# Editing an antibody against a RelE/ParE family toxin

We start with an antibody Fv, made of heavy (HC) and light (LC) variable domains, sitting against a largely helical face of its target. That target is a type II toxin-antitoxin system RelE/ParE family toxin from Flavobacteriaceae, or possibly one domain of it.

Target: MEINFTTSANISFEDEIEFILRKWNLDEVEKFMNLVDDFVNNLSKNPYLGKKSNKRAIRVFVISKQTTVIYKVFDDINRIDVLYFWNNKRNPKDLKKYII

Starting design: VH: EVKLHQSGAELVNPGASVKISCKAPGYNYTAYLLEWVKQRPGHGLEWIGEILSVFQVANYNEKFKDKATFTADTSSNTAYMQLSSLTSDDSAVYYCAKVPRFYWGQGTTVTVSS VL: DIELTQSPSSMYASLGERVTITCKASQDISNDLNWFQQKPGKSPKTLIYHSSKLKDGVPSRFSGSGSGQDYSLIISSLEFEDMGIYYCLQRYKYPRTFGGGTKLELK

Predicted structure:
């Protein structure tokens, strides 16, 4: 399947990178980027890797202790949109806005 | 296979500067970590340093901190390394590589005339 | 800087032979070691990352093992296209450092 990063996904991805840079260092950014790359590669082969949400076709996958990825599967056009990189330290009630 | 595209070979005079480009093919996302590597006969491979494409954060090998300068243009997915004050010791093949998973560029040969 | 010592510096081997190339680090690098192949006139090609993880598209005859200071690249059955120079790279500490290389030639 084709993988597409939305504008929100790219912005939130960069926000997670900036958070890791401030809290730790560039080495930890590299590790995070390896996890994201592994996820994208696996997702193209298995679109249903993440857990279902209450919103139709929206799934979530925990990348690390710090980050959850929200994505949408478009079976009819053979495409996956990565929608958002969620920071797990945020209020979980705010996550429901993206998945319910 | 994903492959980075580097600028062409350079023949330059001692004391000059050169700027090598490295274009990543269109990825699904804009942030990447790019490394630069030097290869000379008899000296193997040397890690010059790395740059994160966003925030312009770079980490240099101390050996090259006064020689190499990294920049990145996220709008064009292109990174650059400038080598300054060139000497014959700078004659080498220079590679870029994308981290993670180490996708390599084809290399750029720099020849400093003596 | 972390020093990586590759052994042997060069070797000859026959088609179908099991080949082992070693990389010894000057300190524990916690499996943060990559293996690359470089053919004459070509850029390096990644084989193994994180000591033992095979990069997608690399033939399954390649494998990596090791821990601490001692790491190995194994080719289970040598093929003609496996000729070249093999390098290890540690990413545990800055600066990142490469081994000196192992030249693999066919008999």
């Amino acid at each position: 399947m084709e993988i597409n990063f939305t504008t929100s996904a790219n912005i939130s991805f960069e926000d997670e990178i900036e958070f890791i840079l401030r809290k730790w260092n560039l080495d930890e950014v590299e590790k995070f980027m390896n996890l994201v790359d592994d996820f994208v590669n696996n997702l193209s082969k298995n679109p249903y890797l993440g857990k279902k949400s209450n919103k139709r076709a929206i799934r979530v996958f925990v990348i690390s202790k710090q980050t959850t990825v929200i994505y949408k599967v478009f079976d009819d056009i053979n495409r996956i949109d990565v929608l958002y990189f969620w920071n797990n330290k945020r209020n979980p009630k705010d996550l429901k806005k993206y998945i319910i | 296979e994903v492959k980075l595209h580097q600028s062409g070979a350079e023949l330059v005079n001692p004391g000059a500067s050169v700027k090598i480009s490295c274009k990543a093919p269109g990825y699904n996302y804009t942030a990447y970590l790019l490394e630069w590597v030097k290869q000379r006969p008899g000296h193997g491979l040397e890690w010059i340093g790395e740059i994160l494409s966003v925030f312009q954060v770079a980490n240099y090998n101390e050996k090259f901190k006064d020689k190499a300068t990294f920049t990145a243009d996220t709008s064009s997915n292109t990174a650059y390394m400038q080598l300054s004050s060139l000497t014959s010791d700078d004659s080498a093949v220079y590679y870029c590589a994308k981290v993670p998973r180490f996708y390599w560029g084809q290399g750029t040969t720099v020849t400093v005339s003596s | 800087d972390i020093e990586l010592t590759q052994s042997p510096s060069s070797m000859y081997a026959s088609l179908g032979e099991r080949v082992t190339i070693t990389c010894k680090a000057s300190q524990d690098i916690s499996n943060d070691l990559n293996w690359f192949q470089q053919k004459p006139g070509k850029s390096p090609k990644t084989l193994i990352y994180h000591s033992s993880k095979l990069k997608d598209g690399v033939p399954s005859r390649f494998s990596g093992s090791g821990s601490g200071q001692d790491y190995s690249l194994i080719i289970s059955s040598l093929e003609f296209e496996d000729m070249g120079i093999y390098y290890c790279l540690q990413r545990y500490k800055y600066p990142r450092t490469f081994g000196g290389g192992t030249k693999l030639e066919l008999k």

Numbering runs sequentially along each chain, and residues without HC or LC belong to the target. The HC loops cover hydrophobic target residues, including F5, F13, L21 and L26, while arginines from both chains meet the acidic D27, E30, D37 and D38.

Every structure and outcome here is computed, with nothing measured in an assay. Each candidate is compared with the baseline, the best design so far.

## 1. HC position 33

The edit is L to Y at HC position 33, where leucine rests against target L26 and E30. Would you expect weaker binding, or stronger?

Much weaker, the prediction says, and the baseline stays. No reliable pose emerges, so we can only infer that tyrosine is too bulky here.

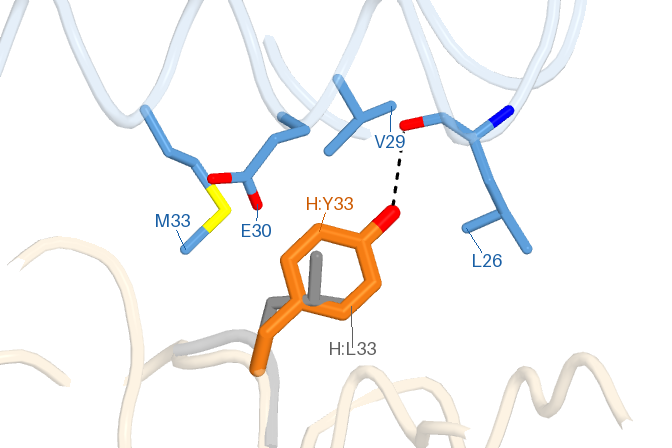
L to Y at HC position 33, with the old side chain gray, the new one orange, and target L26, V29, E30 and M33 blue. Only one of the repeated predictions is pictured each time, with dashes for its possible hydrogen bonds; a bond that most other predictions lack is treated as absent in the text.

## 2. HC positions 29 and 33

Take Y to L at HC position 29 with L to W at HC position 33. The tyrosine touches F5 and F13 and hydrogen-bonds to D37; the leucine touches L26 and E30. Does the modelled hold change?

Yes, it is predicted to loosen drastically. This candidate cannot be placed with confidence either, and the pair alone cannot tell us which edit is responsible.

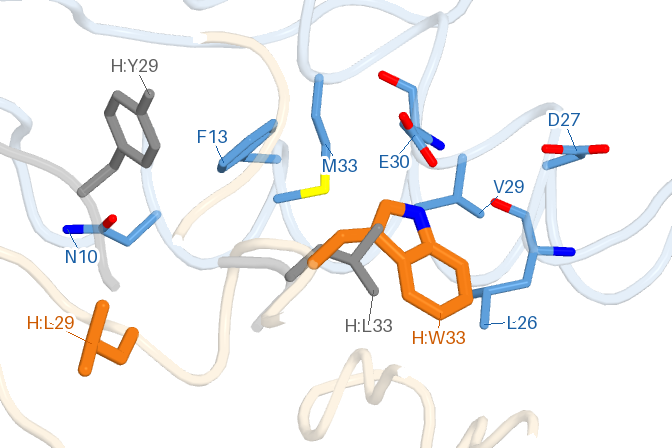
Y to L at HC position 29 and L to W at HC position 33, laid onto the earlier pose near target F13, L26 and E30.

## 3. LC position 92

LC Y92 only grazes target D27. Is Y to G at this position predicted to make a better binder?

No, a comparable one, so we keep tyrosine. Glycine makes no lasting contact; elsewhere, LC H50 meets N34 and HC R101 loses its salt bridge to D38. The ring appears to contribute little.

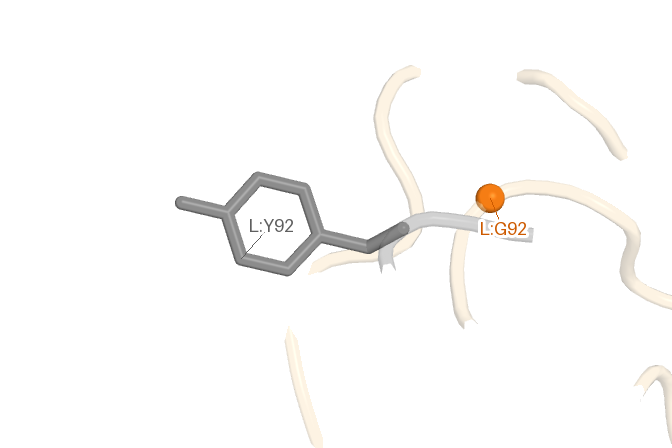
Y to G at LC position 92, with no target residue close enough to draw.

## 4. HC position 29 and LC position 94

Suppose we combine Y to D at HC position 29 with Y to H at LC position 94. The first tyrosine contacts F5, F13 and D37, the second D27. Would that be an upgrade?

No, a predicted downgrade. HC D29 has no stable contact, LC H94 merely brushes D27, and other HC contacts with F5, N10 and L21 disappear. Aspartate plausibly suits neither the phenylalanines nor the acidic D37, though either edit could contribute.

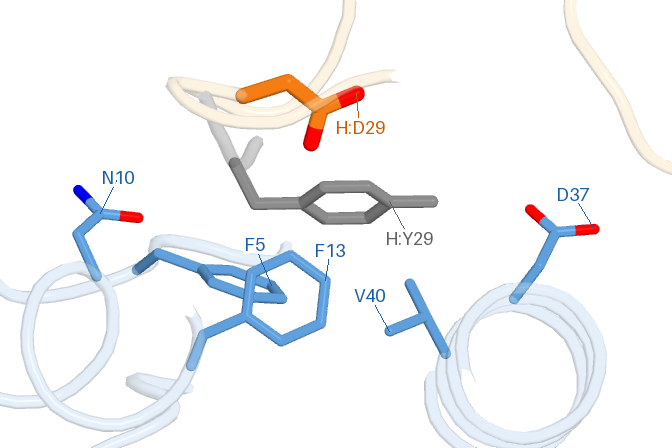
Y to D at HC position 29, with target F5, F13 and D37.

## 5. HC position 29

Now try Y to L at HC position 29 alone, replacing the same partner of F5, F13 and D37. Should we expect weaker or stronger binding?

Far weaker, by prediction, with no dependable pose. This edit suffices for a loss like candidate 2's. Leucine and aspartate both lack tyrosine's ring and hydroxyl, which probably matter here, although the contacts don't explain why candidate 4 suffers less.

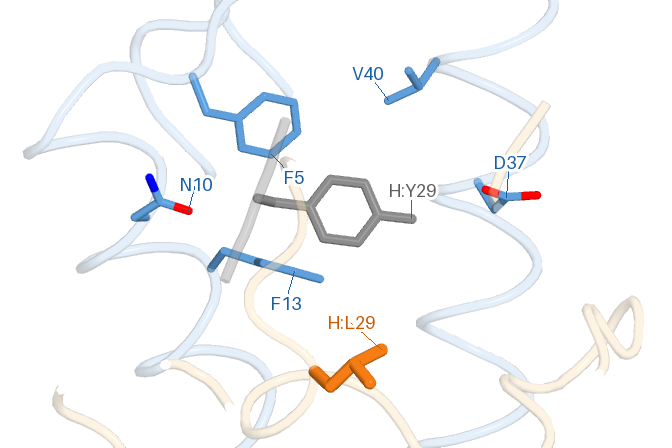
Y to L at HC position 29, laid onto the earlier pose beside target F5, F13 and D37.

## 6. HC position 99

HC V99 lies against target E30. With V to I at this position, does the binder hold on any differently?

Yes, it is predicted to hold better, and this becomes the baseline. Isoleucine still touches E30, while the contacts of HC P100 with N34, HC R101 with D38 and LC D56 with K45 drop away. The extra carbon may fill space more snugly, but the contacts show no clear reason for the gain.

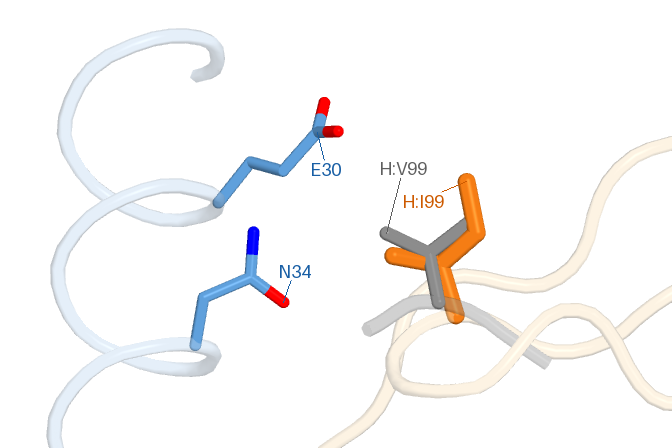
V to I at HC position 99, with target E30 and N34.

## 7. HC position 30 and LC position 96

Consider T to S at HC position 30 with R to Y at LC position 96. The threonine hydrogen-bonds to E14, and the arginine forms salt bridges with D27 and E30. Is this predicted to be the better binder?

No, a far worse one. HC S30 keeps the E14 bond and adds a backbone hydrogen bond with N10. LC Y96, however, scarcely reaches either acid, and LC Y94 stops resting on D27. The missing positive charge is the likelier cause, though this pair doesn't isolate it.

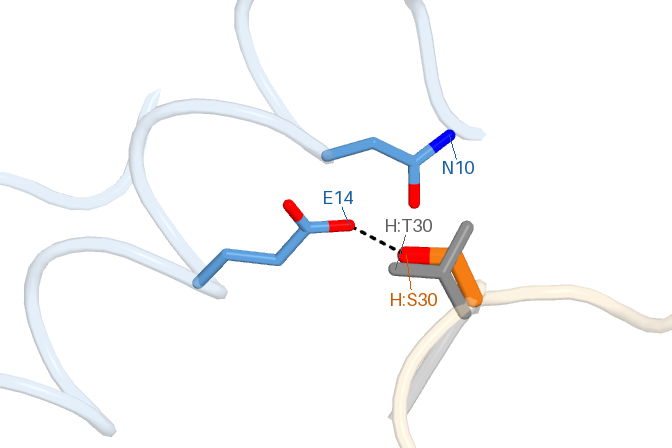
T to S at HC position 30, with target N10 and E14.

## 8. HC position 33

Suppose we make L to I at HC position 33, which touches L26 and E30. Is that an upgrade?

More of a wash, the prediction says, so leucine stays in the baseline. Isoleucine keeps both contacts and adds M33. Set beside candidate 1, this suggests a space suited to a medium aliphatic side chain.

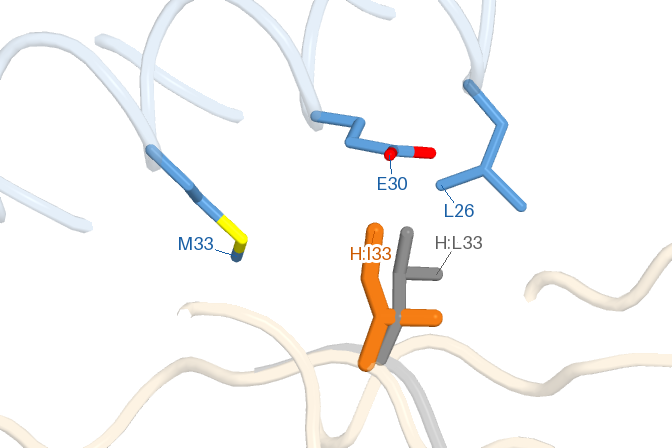
L to I at HC position 33, with target L26, E30 and M33.

## 9. HC position 34

HC L34 has no consistent contact with the target. Would L to M at this position weaken or strengthen predicted binding?

Strengthen it, most likely, and we carry the edit forward. Methionine has no consistent contact either, so the contacts leave this unexplained. It might adjust how the antibody supports its first HC loop.

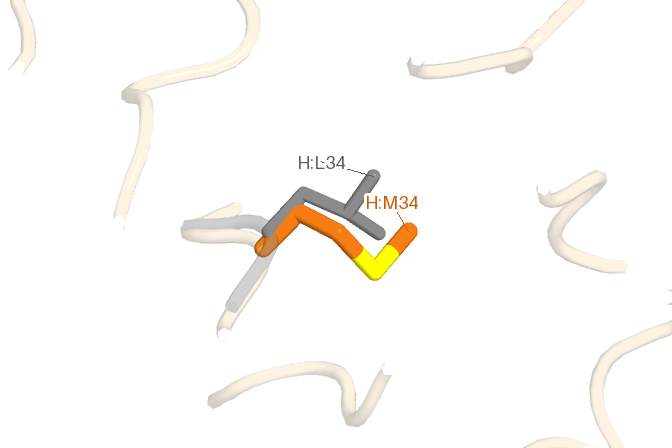
L to M at HC position 34, with no target residue near enough to show.

## 10. HC positions 28 and 33

Take N to I at HC position 28 with L to I at HC position 33. The asparagine lies against I3 and F5, the leucine against L26 and E30. Does the hold change?

Yes, the modelled hold improves, and both edits enter the baseline. Each keeps its partners, with HC I28 adding V40 and HC I33 adding M33. HC Y27 gains a hydrogen bond to D37, while HC A31 leaves F13 and HC V57 leaves L26.

Since HC I33 alone is neutral on an earlier baseline, HC I28 probably drives the gain, matching a hydrophobic patch with a hydrophobic side chain.

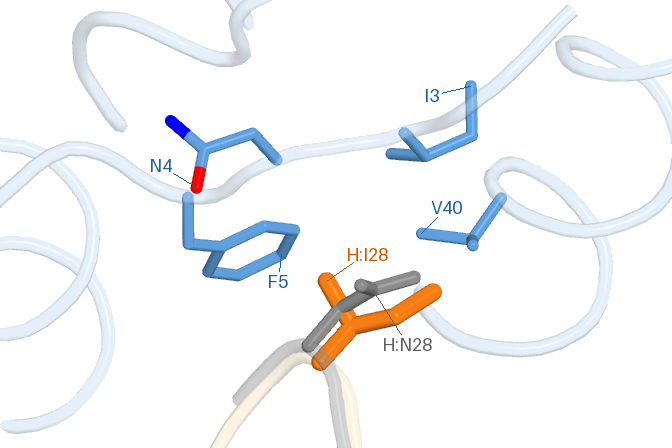
N to I at HC position 28, with target I3, N4, F5 and V40.

## 11. LC position 94

LC Y94 now rests on target D27 and hydrogen-bonds to its backbone. Is Y to M at this position predicted to bind better?

No, much worse. Methionine finds no stable contact, the pose shifts, and LC R96 loses its salt bridge to E30. Tyrosine's polar ring may anchor this loop, a job that histidine perhaps does in part in candidate 4.

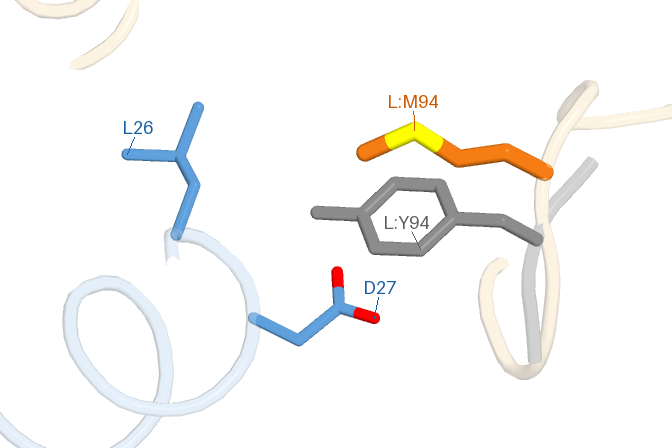
Y to M at LC position 94, with target L26 and D27.

## 12. HC positions 55 and 57

Suppose we pair F to L at HC position 55 with V to A at HC position 57. The phenylalanine spans E14, I17, E18 and L21, and the valine touches L21. Would that be an upgrade?

No, the prediction is about level, and the baseline stands. HC L55 keeps E18 and L21, and HC A57 still reaches L21. HC L52 picks up I17, possibly compensating for the lost ring.

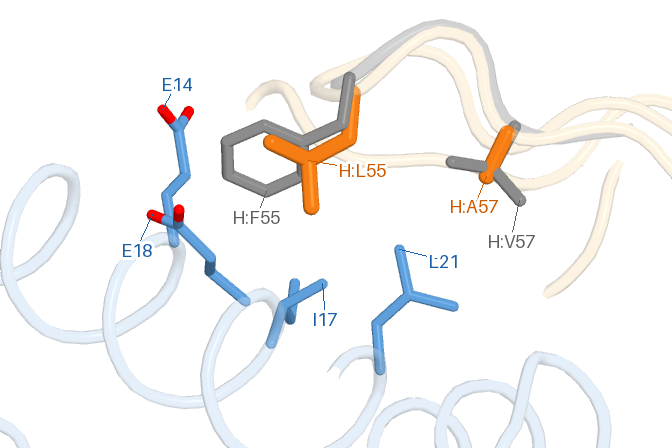
F to L at HC position 55 and V to A at HC position 57, with target E14, I17, E18 and L21.

## 13. LC position 53

LC K53 makes no persistent target contact. Would K to R at this position bind more weakly, or more strongly?

Probably neither: predicted binding is roughly equal, and lysine stays. Arginine does form a salt bridge with D38, but a pairing at the rim may barely repay the cost of displacing water.

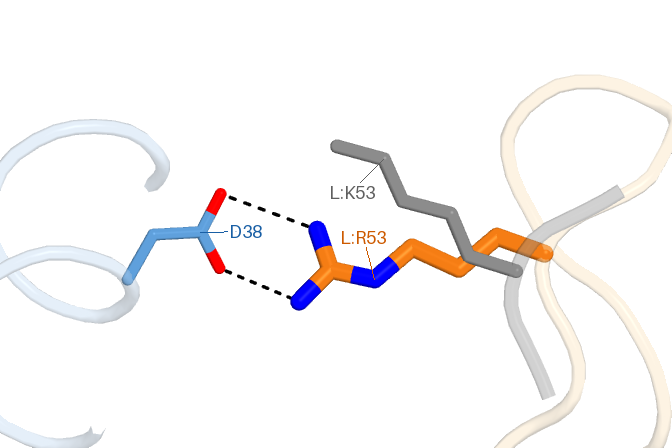
K to R at LC position 53, with target D38.

## 14. HC position 55 and LC position 92

Here F to L at HC position 55 comes with Y to S at LC position 92. The phenylalanine covers E14, I17, E18 and L21, while the tyrosine skims D27. Does the binder hold on differently?

Not really, by prediction, and neither edit is kept. HC L55 touches only E18, HC L52 again reaches I17, and LC S92 still skims D27. Both positions seem tolerant of smaller residues.

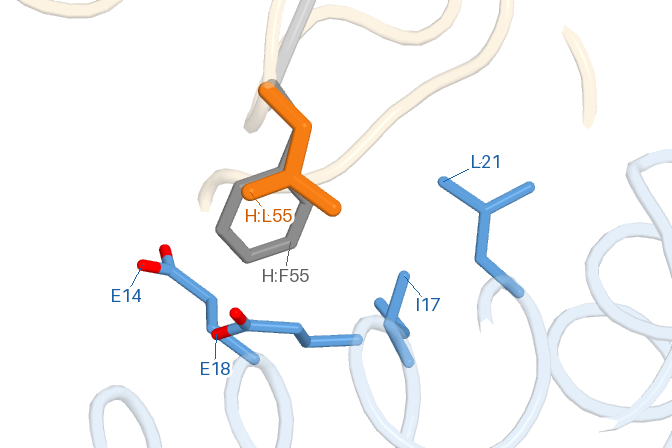
F to L at HC position 55, with target E14, I17, E18 and L21.

## 15. HC positions 99 and 100

Consider I to S at HC position 99 with P to D at HC position 100. The isoleucine meets E30, and the proline sits against M33 and D37. Is this candidate predicted to bind better?

No, far worse. HC S99 loses contact, and HC D100 puts a negative charge beside D37. The first HC loop also loses contacts with I3, L26 and D37. Lost packing and charge repulsion are both plausible causes, and we cannot separate them.

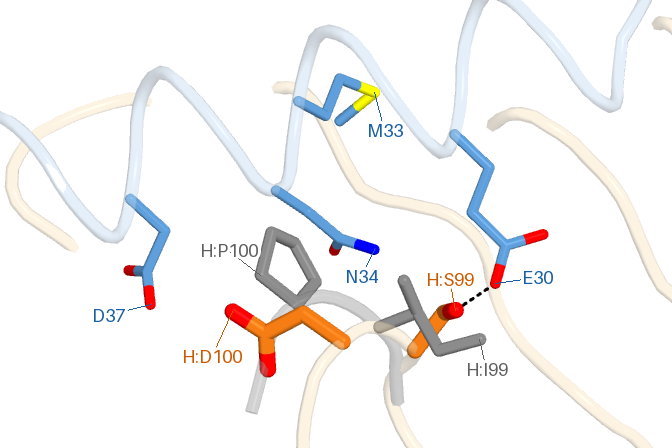
I to S at HC position 99 and P to D at HC position 100, with target E30, M33, N34 and D37.

## 16. HC position 27 and LC position 91

Suppose we make Y to M at HC position 27 and R to Y at LC position 91. The original tyrosine hydrogen-bonds to D37, and the arginine forms a salt bridge with E30. Is this an upgrade?

No, it is computed to be a downgrade. HC M27 has no regular partner and LC Y91 only brushes D27 and E30, although HC A31 regains F13. Each edit removes a partner for a target acid, so either could account for the decline.

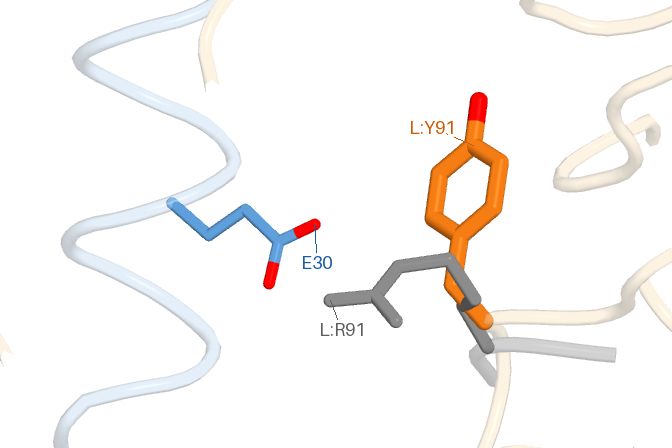
R to Y at LC position 91, with target E30.

## 17. LC position 96

Now take R to Y at LC position 96 alone, where arginine pairs with D27 and E30. Would you expect weaker binding, or stronger?

Much weaker is the prediction. Tyrosine hardly reaches E30, LC Y94 no longer rests on D27, and HC Y27 loses its bond to D37. This supports our reading of candidate 7: these acids seem to need a positive partner here.

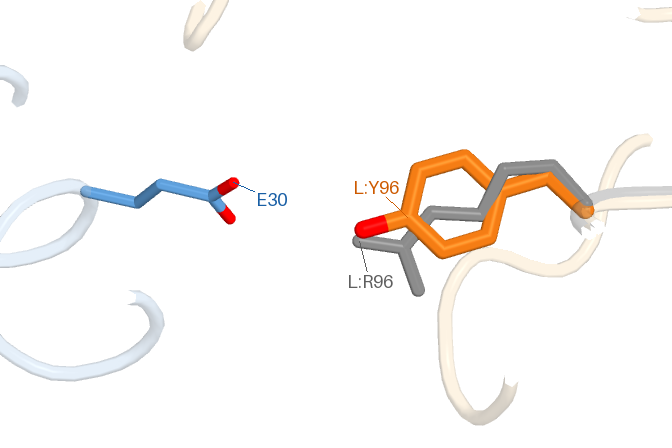
R to Y at LC position 96 beside target E30, with the old binder laid onto the new pose.

## 18. HC position 55

HC F55 lies across E14, I17, E18 and L21. With only F to L at this position, does the hold change?

Not appreciably in the prediction, so phenylalanine stays. Leucine retains just E18, and HC L52 again takes up I17. That neighbour may explain why every candidate with this edit comes out level.

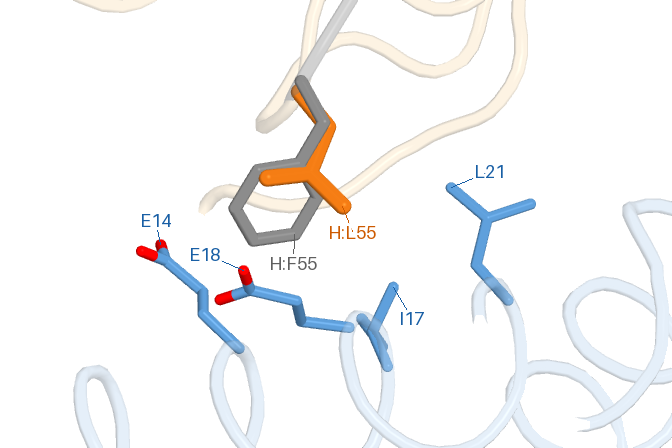
F to L at HC position 55, beside target E14, I17, E18 and L21.

## What does this target want from a binder?

The best design is candidate 10, with a confidently modelled interface and far better predicted binding than the start. Its edits are all on the HC: N to I at position 28, L to I at 33, L to M at 34 and V to I at 99.

Final design: VH: EVKLHQSGAELVNPGASVKISCKAPGYIYTAYIMEWVKQRPGHGLEWIGEILSVFQVANYNEKFKDKATFTADTSSNTAYMQLSSLTSDDSAVYYCAKIPRFYWGQGTTVTVSS VL: DIELTQSPSSMYASLGERVTITCKASQDISNDLNWFQQKPGKSPKTLIYHSSKLKDGVPSRFSGSGSGQDYSLIISSLEFEDMGIYYCLQRYKYPRTFGGGTKLELK

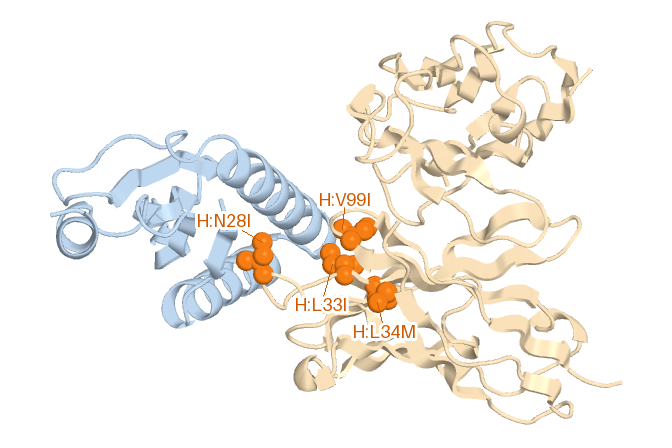
The whole final complex, with the target pale blue, the binder pale orange, and side chains that differ from the start as orange spheres.

Over the hydrophobic patch formed by target I3, F5, F13 and V40, the predictions favor isoleucine at HC 28 and tyrosine at HC 29, which also hydrogen-bonds to D37. Around L26, E30 and M33, they favor leucine or isoleucine at HC 33 and isoleucine at HC 99, with proline retained at HC 100. Methionine at HC 34 appears to help indirectly.

Facing the acidic D27 and E30, they favor arginine at LC 96 and a hydrogen-bonding tyrosine at LC 94. LC R91 and HC Y27 look worth keeping, although they are tested only together. HC 55 and 57 and LC 53 and 92 tolerate the edits tried, without benefit.

The predictions argue against bulky aromatics at HC 33, against giving up the tyrosines at HC 29 and LC 94, and against removing the charge at LC 96. More tentatively, since the evidence comes from paired edits, they also argue against placing new acids near target D37.